Side-chain edits in a nanobody against a DUF2922 protein

The starting design is a 121-residue nanobody that has no well-defined position on its target, a DUF2922 domain-containing protein from Bacillales. All structures and outcomes here are computed predictions, not measurements.

Target sequence: MAKTLEIQFLTENGKTASLTVDSPKEPIDTAAVKQAMEELIAADIFAGPSGKLVSVKGARVIDRNVTDYELV

Starting nanobody: EVQLVESGGRLVRTGGSLRLSCAASGRTDSITIFGWFRQAPGKEREVVAAILSSYDMEWHADFVKGRFTISRDNAKNTVYLQMNSLKPEDTAVYYCAAYRASYPHHSSTYWGQGTQVTVSS

Numbering runs sequentially along each chain and follows no antibody scheme. Each candidate is made from, and compared with, the best design so far, called the parent sequence.

The first candidate carries H106S in CDR3, where the histidine has no assignable partner. Against the parent sequence, the edit computes as flat for binding. The nanobody still cannot be placed reliably, and the edit is dropped.

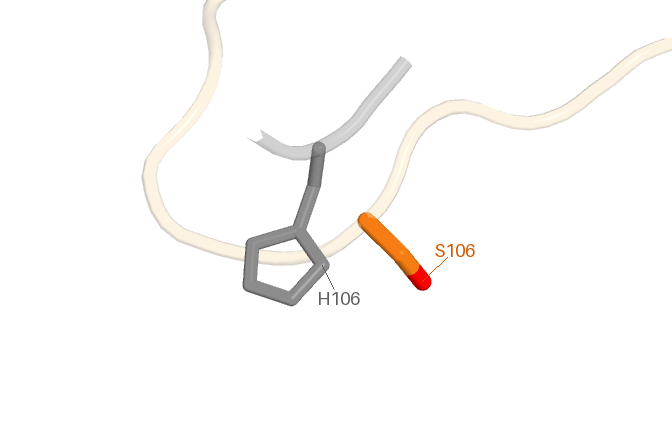
H106S, with no target residue near enough to draw; close-ups show old side chains in gray, new ones in orange and target residues in blue. The close-ups each come from a single predicted structure, whose polar contacts are dashed; the text follows the consensus of the predictions, so the two can differ.

L52I/Y55I changes two CDR2 residues, neither with a defined contact. Predicted binding is greatly enhanced, and this becomes the parent sequence. The nanobody now settles against a helix, with its Ile52 on target Leu40 and its Ile55 on target Ala32, Val33 and Ala36. Aliphatic side chains plausibly suit this nonpolar surface, though the credit cannot be split between the edits.

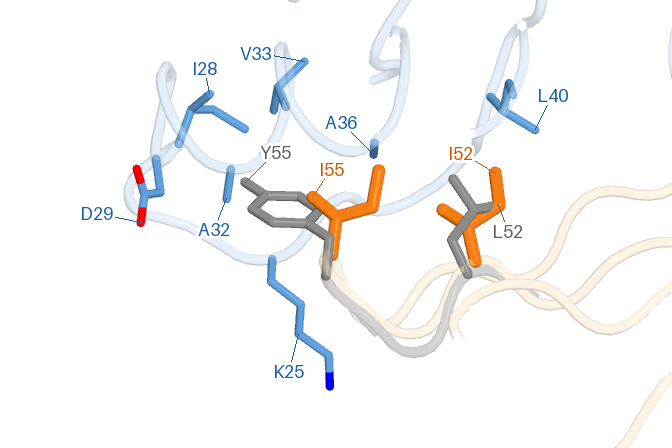
L52I/Y55I, with target residues including Ala32, Val33, Ala36 and Leu40.

I52Y/T109V replaces the isoleucine on target Leu40 and a CDR3 threonine that hydrogen-bonds to the backbone of target Ala43. The candidate is expected to show a large loss in affinity and is discarded. Its placement becomes uncertain. Tyrosine may be too bulky beside the helix, and valine lacks threonine's hydroxyl, so either could be responsible.

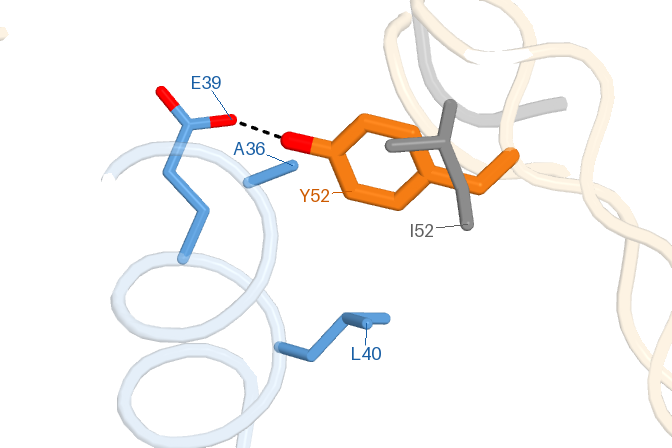
I52Y, with target Ala36, Glu39 and Leu40.

I52T/Y103N alters the same isoleucine and removes a CDR3 tyrosine hydrogen-bonded to target Glu39. The computed result is negative for binding, so the parent sequence stands. No dependable pose remains. Threonine keeps isoleucine's branching but is smaller and polar, probably a poorer cover for target Leu40, although losing the tyrosine may contribute.

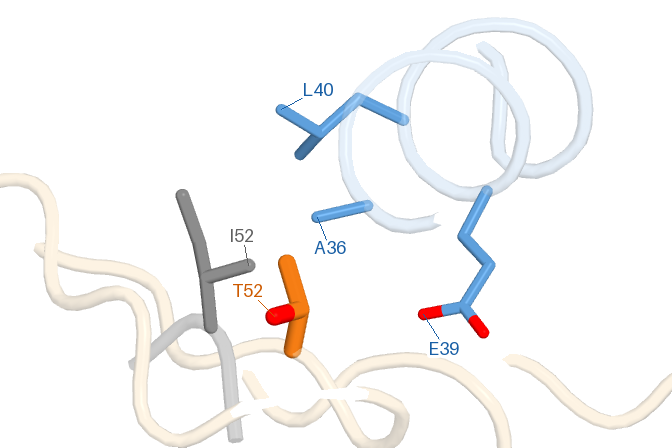
I52T, with target Ala36, Glu39 and Leu40.

T32A trims a CDR1 threonine that both rests on and hydrogen-bonds to target Glu39. Modelled binding is essentially unaffected, and the edit is not adopted. The alanine still touches that glutamate, while hydrogen bonds appear from binder Ser54 to target Glu39 and from binder Lys65 to target Thr20, perhaps compensating for the missing hydroxyl.

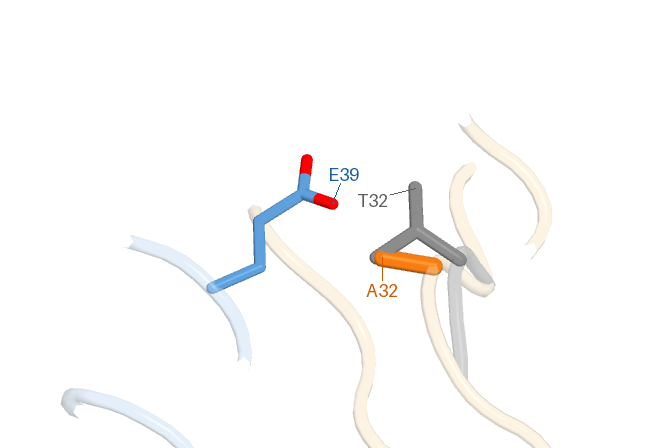
T32A, with target Glu39.

S54R/E58A/A101V changes residues that only graze the target: binder Ser54 near target Ala32, Ala36 and Glu39, binder Glu58 near target Val21, and binder Ala101 near target Glu39. A gain in affinity is predicted, and all three edits go forward. The new arginine lies along target Gln35, Ala36 and Glu39 and forms a salt bridge with the glutamate, which binder Val101 also contacts. Binder Ala58 stays marginal. The charge pairing is an attractive explanation, but this candidate does not isolate it.

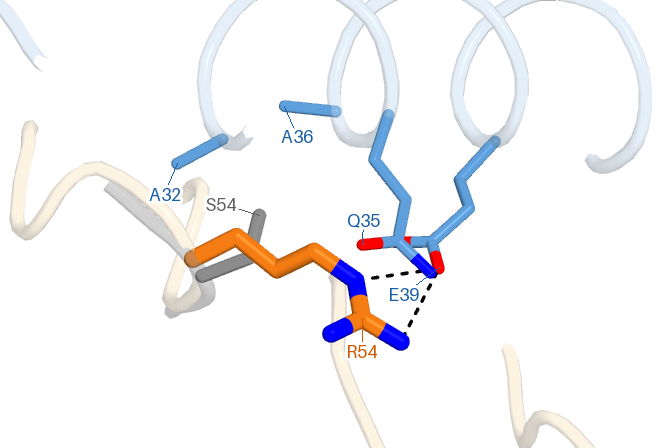
S54R, with target Ala32, Gln35, Ala36 and Glu39.

T32A/M57G again trims the threonine on target Glu39, and removes a CDR2 methionine lying against target Leu5, Val21 and Pro24. The pair computes as positive for binding and enters the parent sequence. The glycine merely brushes target residues 21 to 24, but backbone hydrogen bonds now join binder Ile55 to target Lys25 and binder Ala58 to target Asp22. Binder Arg54 also reaches target Ala32. Target Glu39 keeps its contact with binder Ala32 but loses those with binder Ile33, Tyr99 and Val101. Since T32A alone is neutral in the earlier background, glycine is the likelier cause, perhaps letting CDR2 bend to meet the target's main chain.

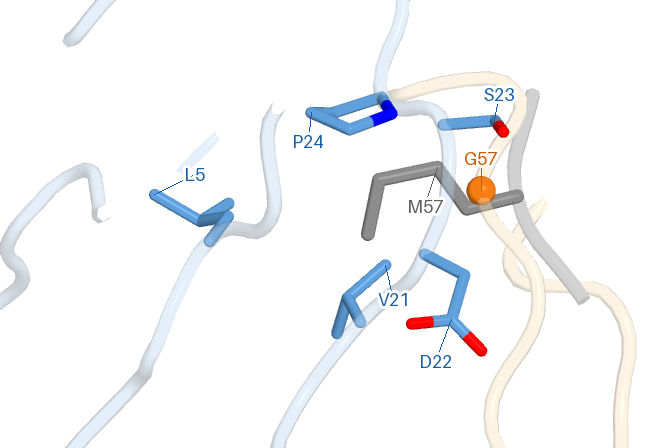
M57G, with target Leu5 and Val21 through Pro24.

H105R replaces a CDR3 histidine that has no persistent contact with the target. Predicted binding is about unchanged, and the parent sequence stays. The arginine finds no partner either, and a new hydrogen bond from binder Arg54 to target Gln35 brings no evident benefit.

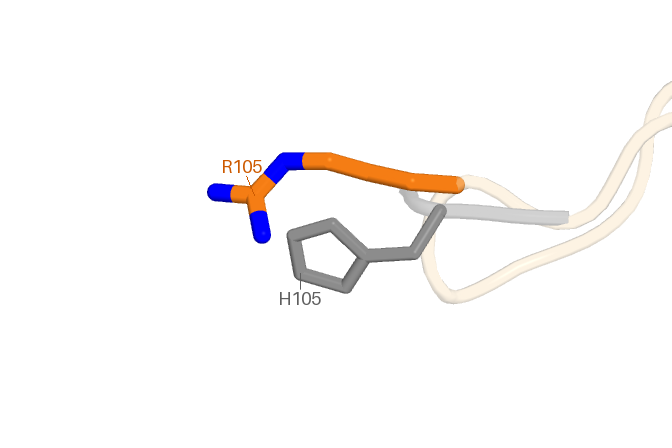
H105R, with no target residue close enough to show.

A32Y/I52L/R54E changes the alanine on target Glu39, the isoleucine now touching target Val21 and Leu40, and the salt-bridging arginine. The expectation is a loss in affinity, and the candidate is set aside. The tyrosine still meets target Glu39, the leucine sits on target Ala36 and Leu40, and the glutamate touches only target Gln35. Binder Ile33 and Ile55 pick up target Glu39 and Ala36, respectively. Trading a salt bridge for like charges is the probable cost, though the other edits may share it.

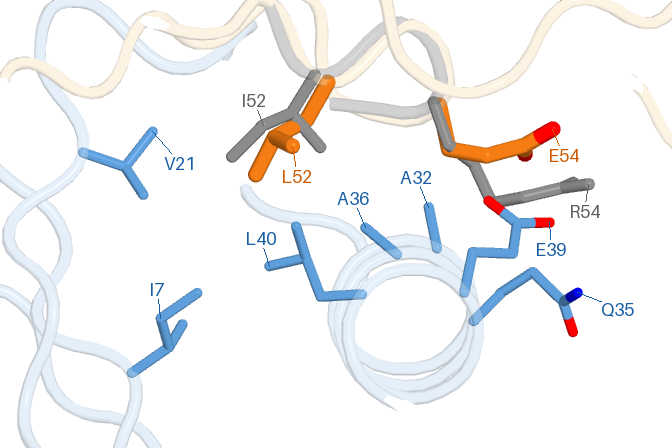
I52L/R54E, with target residues including Val21, Gln35, Ala36, Glu39 and Leu40.

S107A/S108K swaps two CDR3 serines that do not steadily engage the target. The computed outcome is flat for binding, and neither edit is kept. Binder Arg54 gains its hydrogen bond to target Gln35, but the new side chains remain unengaged, which probably explains the indifference.

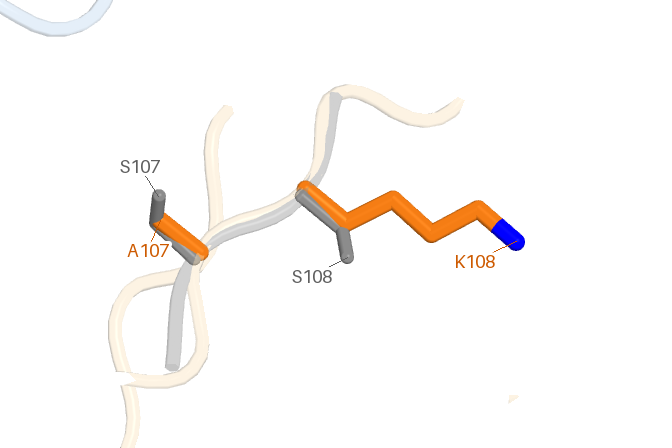
S107A/S108K, with no target residue within drawing range.

H106S returns, now in a nanobody with a defined pose, where the histidine makes no lasting contact. Modelled binding is again unaffected, and histidine is retained. Serine is no more involved, suggesting that this position contributes little to the interface.

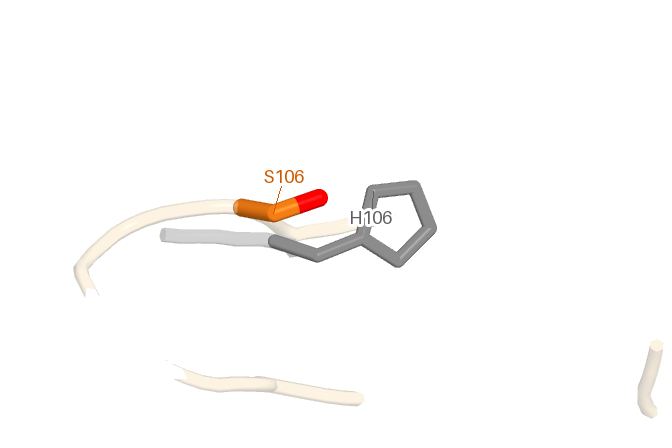
H106S, with no target residue nearby to draw.

I33T/I55F changes a CDR1 isoleucine resting on target Leu40 and the CDR2 isoleucine on target Ala32 and Val33. Predicted binding is sharply diminished, and the parent sequence holds. The threonine touches target Ile45 instead. The phenylalanine keeps the backbone bond to target Lys25 and reaches target Leu5, Ile7, Val21, Val33 and Ala36, while binder Arg54 leaves target Ala32. Broader contact need not mean a better fit: the ring may crowd the site, or the polar threonine may leave target Leu40 poorly covered.

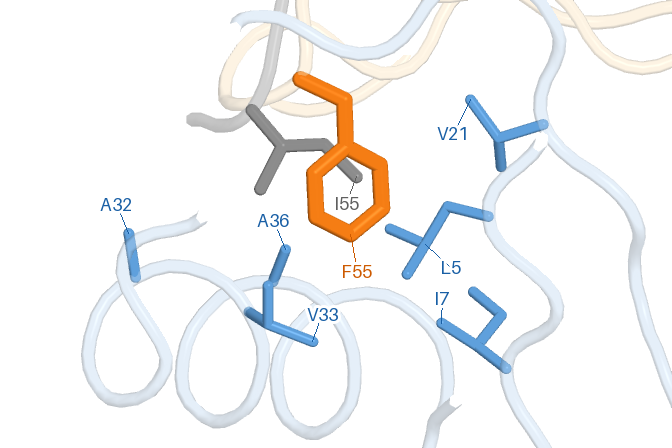
I55F, with target Leu5, Ile7, Val21, Ala32, Val33 and Ala36.

I31T/I55L/Y103S alters that same CDR2 isoleucine, along with an unengaged CDR1 isoleucine and the tyrosine now hydrogen-bonded to target Gln35. Affinity is expected to be on a par with the parent sequence, which remains in place. The leucine preserves the backbone bond and contacts target Leu5, Val21, Val33 and Ala36, and binder Arg54 again leaves target Ala32. Neither the threonine nor the serine holds a contact. Position 55 apparently accepts another aliphatic residue of equal size, and the tyrosine's hydrogen bond looks dispensable, unless opposing effects cancel.

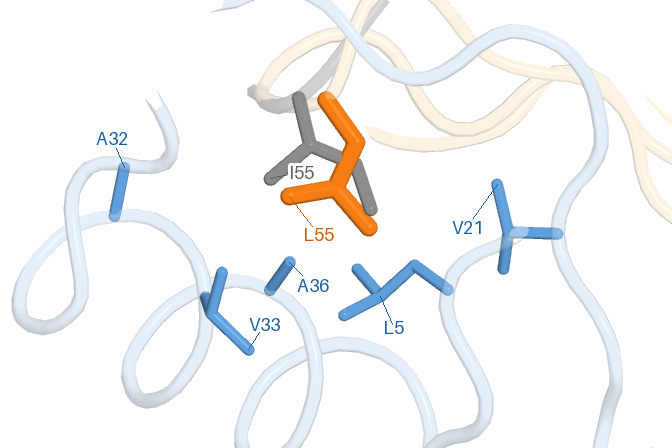
I55L, with target Leu5, Val21, Ala32, Val33 and Ala36.

R54W/G57L/Y99S replaces the arginine paired with target Glu39, the glycine skimming target residues 21 to 24, and a CDR3 tyrosine on target Ala42 and Ala43. It computes as strongly negative for binding and is rejected. The nanobody no longer has a clear position. The lost charge, a stiffer CDR2 and the missing aromatic ring are all plausible causes.

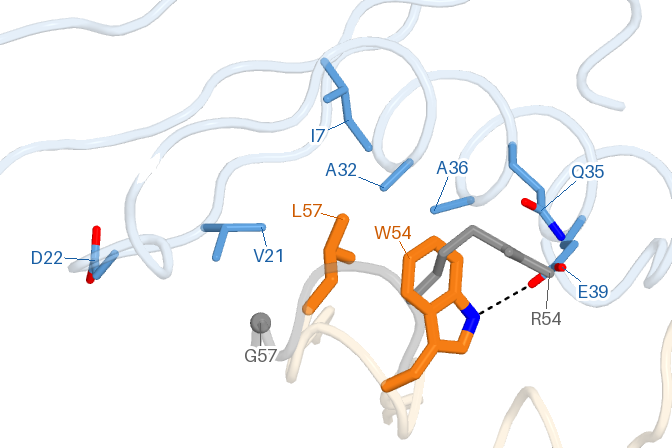
R54W/G57L, with target residues including Val21, Asp22, Gln35 and Glu39.

S102L/S107A changes CDR3 serines with no regular target partner. Predicted binding is little altered, and both edits are left behind. Neither replacement engages the target, so the added hydrophobic surface presumably has nothing to bury against.

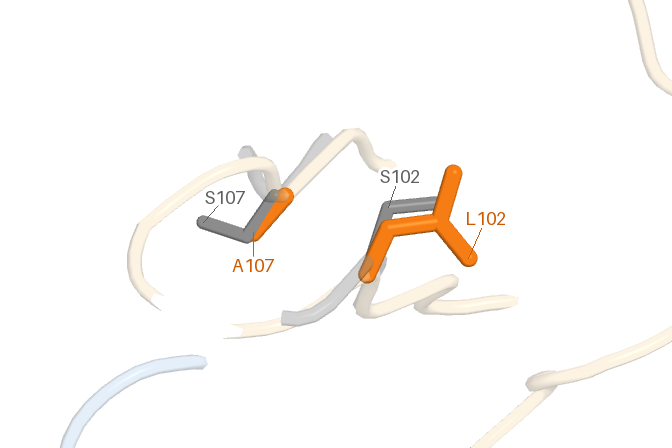
S102L/S107A, with no target residue close enough to appear.

D29S/S107A removes a CDR1 aspartate and a CDR3 serine, both outside the stable interface. The prediction is parity in affinity, leaving the parent sequence unchanged. The new residues stay uninvolved, and the hydrogen bond from binder Arg54 to target Gln35 reappears, seemingly too little to matter alone.

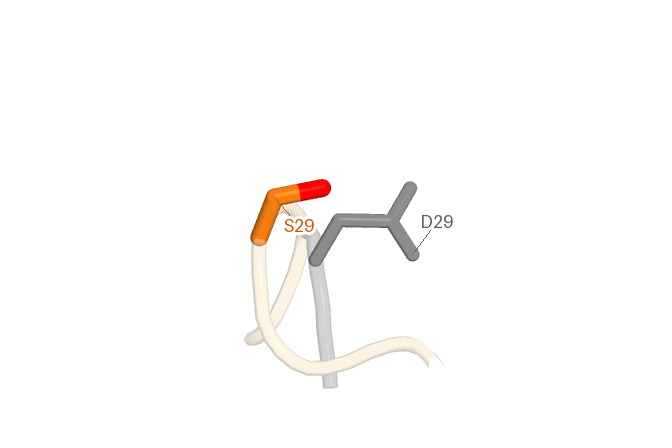
D29S, with no target residue near enough to include.

I55G strips away the side chain lying on target Ala32 and Val33, at the residue whose backbone bonds to target Lys25. The computed effect is heavily negative for binding, and isoleucine stays. The complex loses its defined arrangement. Glycine could in principle make the same backbone bond, so this single edit suggests that the side chain anchors the loop, through packing, conformational restraint or both.

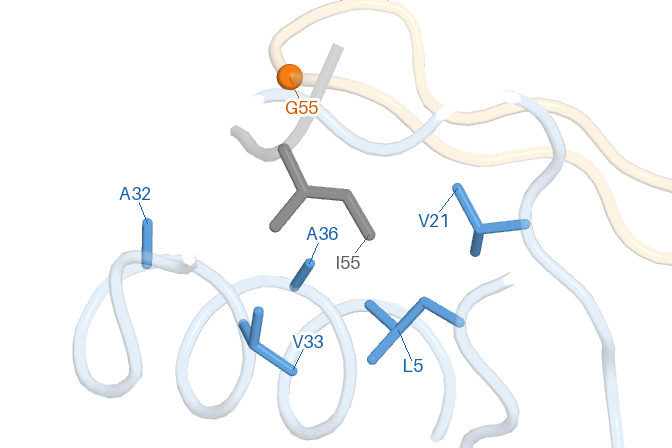
I55G, with target Leu5, Val21, Ala32, Val33 and Ala36.

Y99F removes the hydroxyl from the CDR3 tyrosine on target Ala42 and Ala43. Predicted binding is enhanced, and the edit is kept. The ring now lies against target Ala43 and Ile45. Binder Arg54 hydrogen-bonds to target Gln35, and binder Ile55 and Val101 regain target Ala36 and Glu39, respectively. Without a hydroxyl to accommodate, the ring probably settles more easily onto this nonpolar patch.

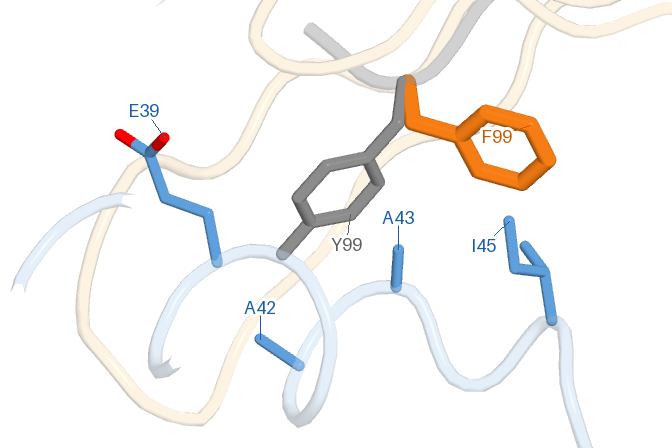
Y99F, with target Glu39, Ala42, Ala43 and Ile45.

That candidate is the best overall, carrying T32A/L52I/S54R/Y55I/M57G/E58A/Y99F/A101V. It is predicted to bind far better than the starting design, with a confidently modelled interface.

Final nanobody: EVQLVESGGRLVRTGGSLRLSCAASGRTDSIAIFGWFRQAPGKEREVVAAIISRIDGAWHADFVKGRFTISRDNAKNTVYLQMNSLKPEDTAVYYCAAFRVSYPHHSSTYWGQGTQVTVSS

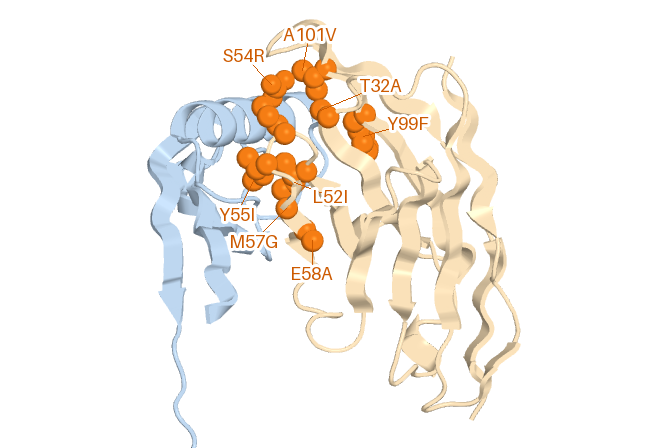
The final complex, with the target pale blue, the binder pale orange and side chains that differ from the start as orange spheres.

For this target, the predictions favor nonpolar cover of the helix face from Ala32 to Ala43 and of the neighboring strand and loop, led by CDR2. They favor isoleucine or leucine at binder position 55, the best-supported anchor, and phenylalanine over tyrosine at 99. On the weaker evidence of combined edits, they favor isoleucines at 33 and 52 over target Leu40, arginine at 54 opposite target Glu39, and glycine at 57, flanked by backbone bonds to target Asp22 and Lys25. Binder Ala32 and Val101 add small side chains around target Glu39. Other contacts are untested by edits: binder Phe37 on target Ile45, binder Val47 on target Phe46, binder Trp59 on target Leu19 and Phe46, and binder Asp56 on target Lys25.

The predictions most directly disfavor glycine at binder position 55. Aromatic residues there, tyrosine or threonine at 52, threonine at 33, glutamate or tryptophan at 54, leucine at 57 and serine at 99 occur only in poorer designs, though none is tested alone. Edits at binder positions 29, 31, 102 and 105 to 108, which make no sustained contact, offer no predicted gain.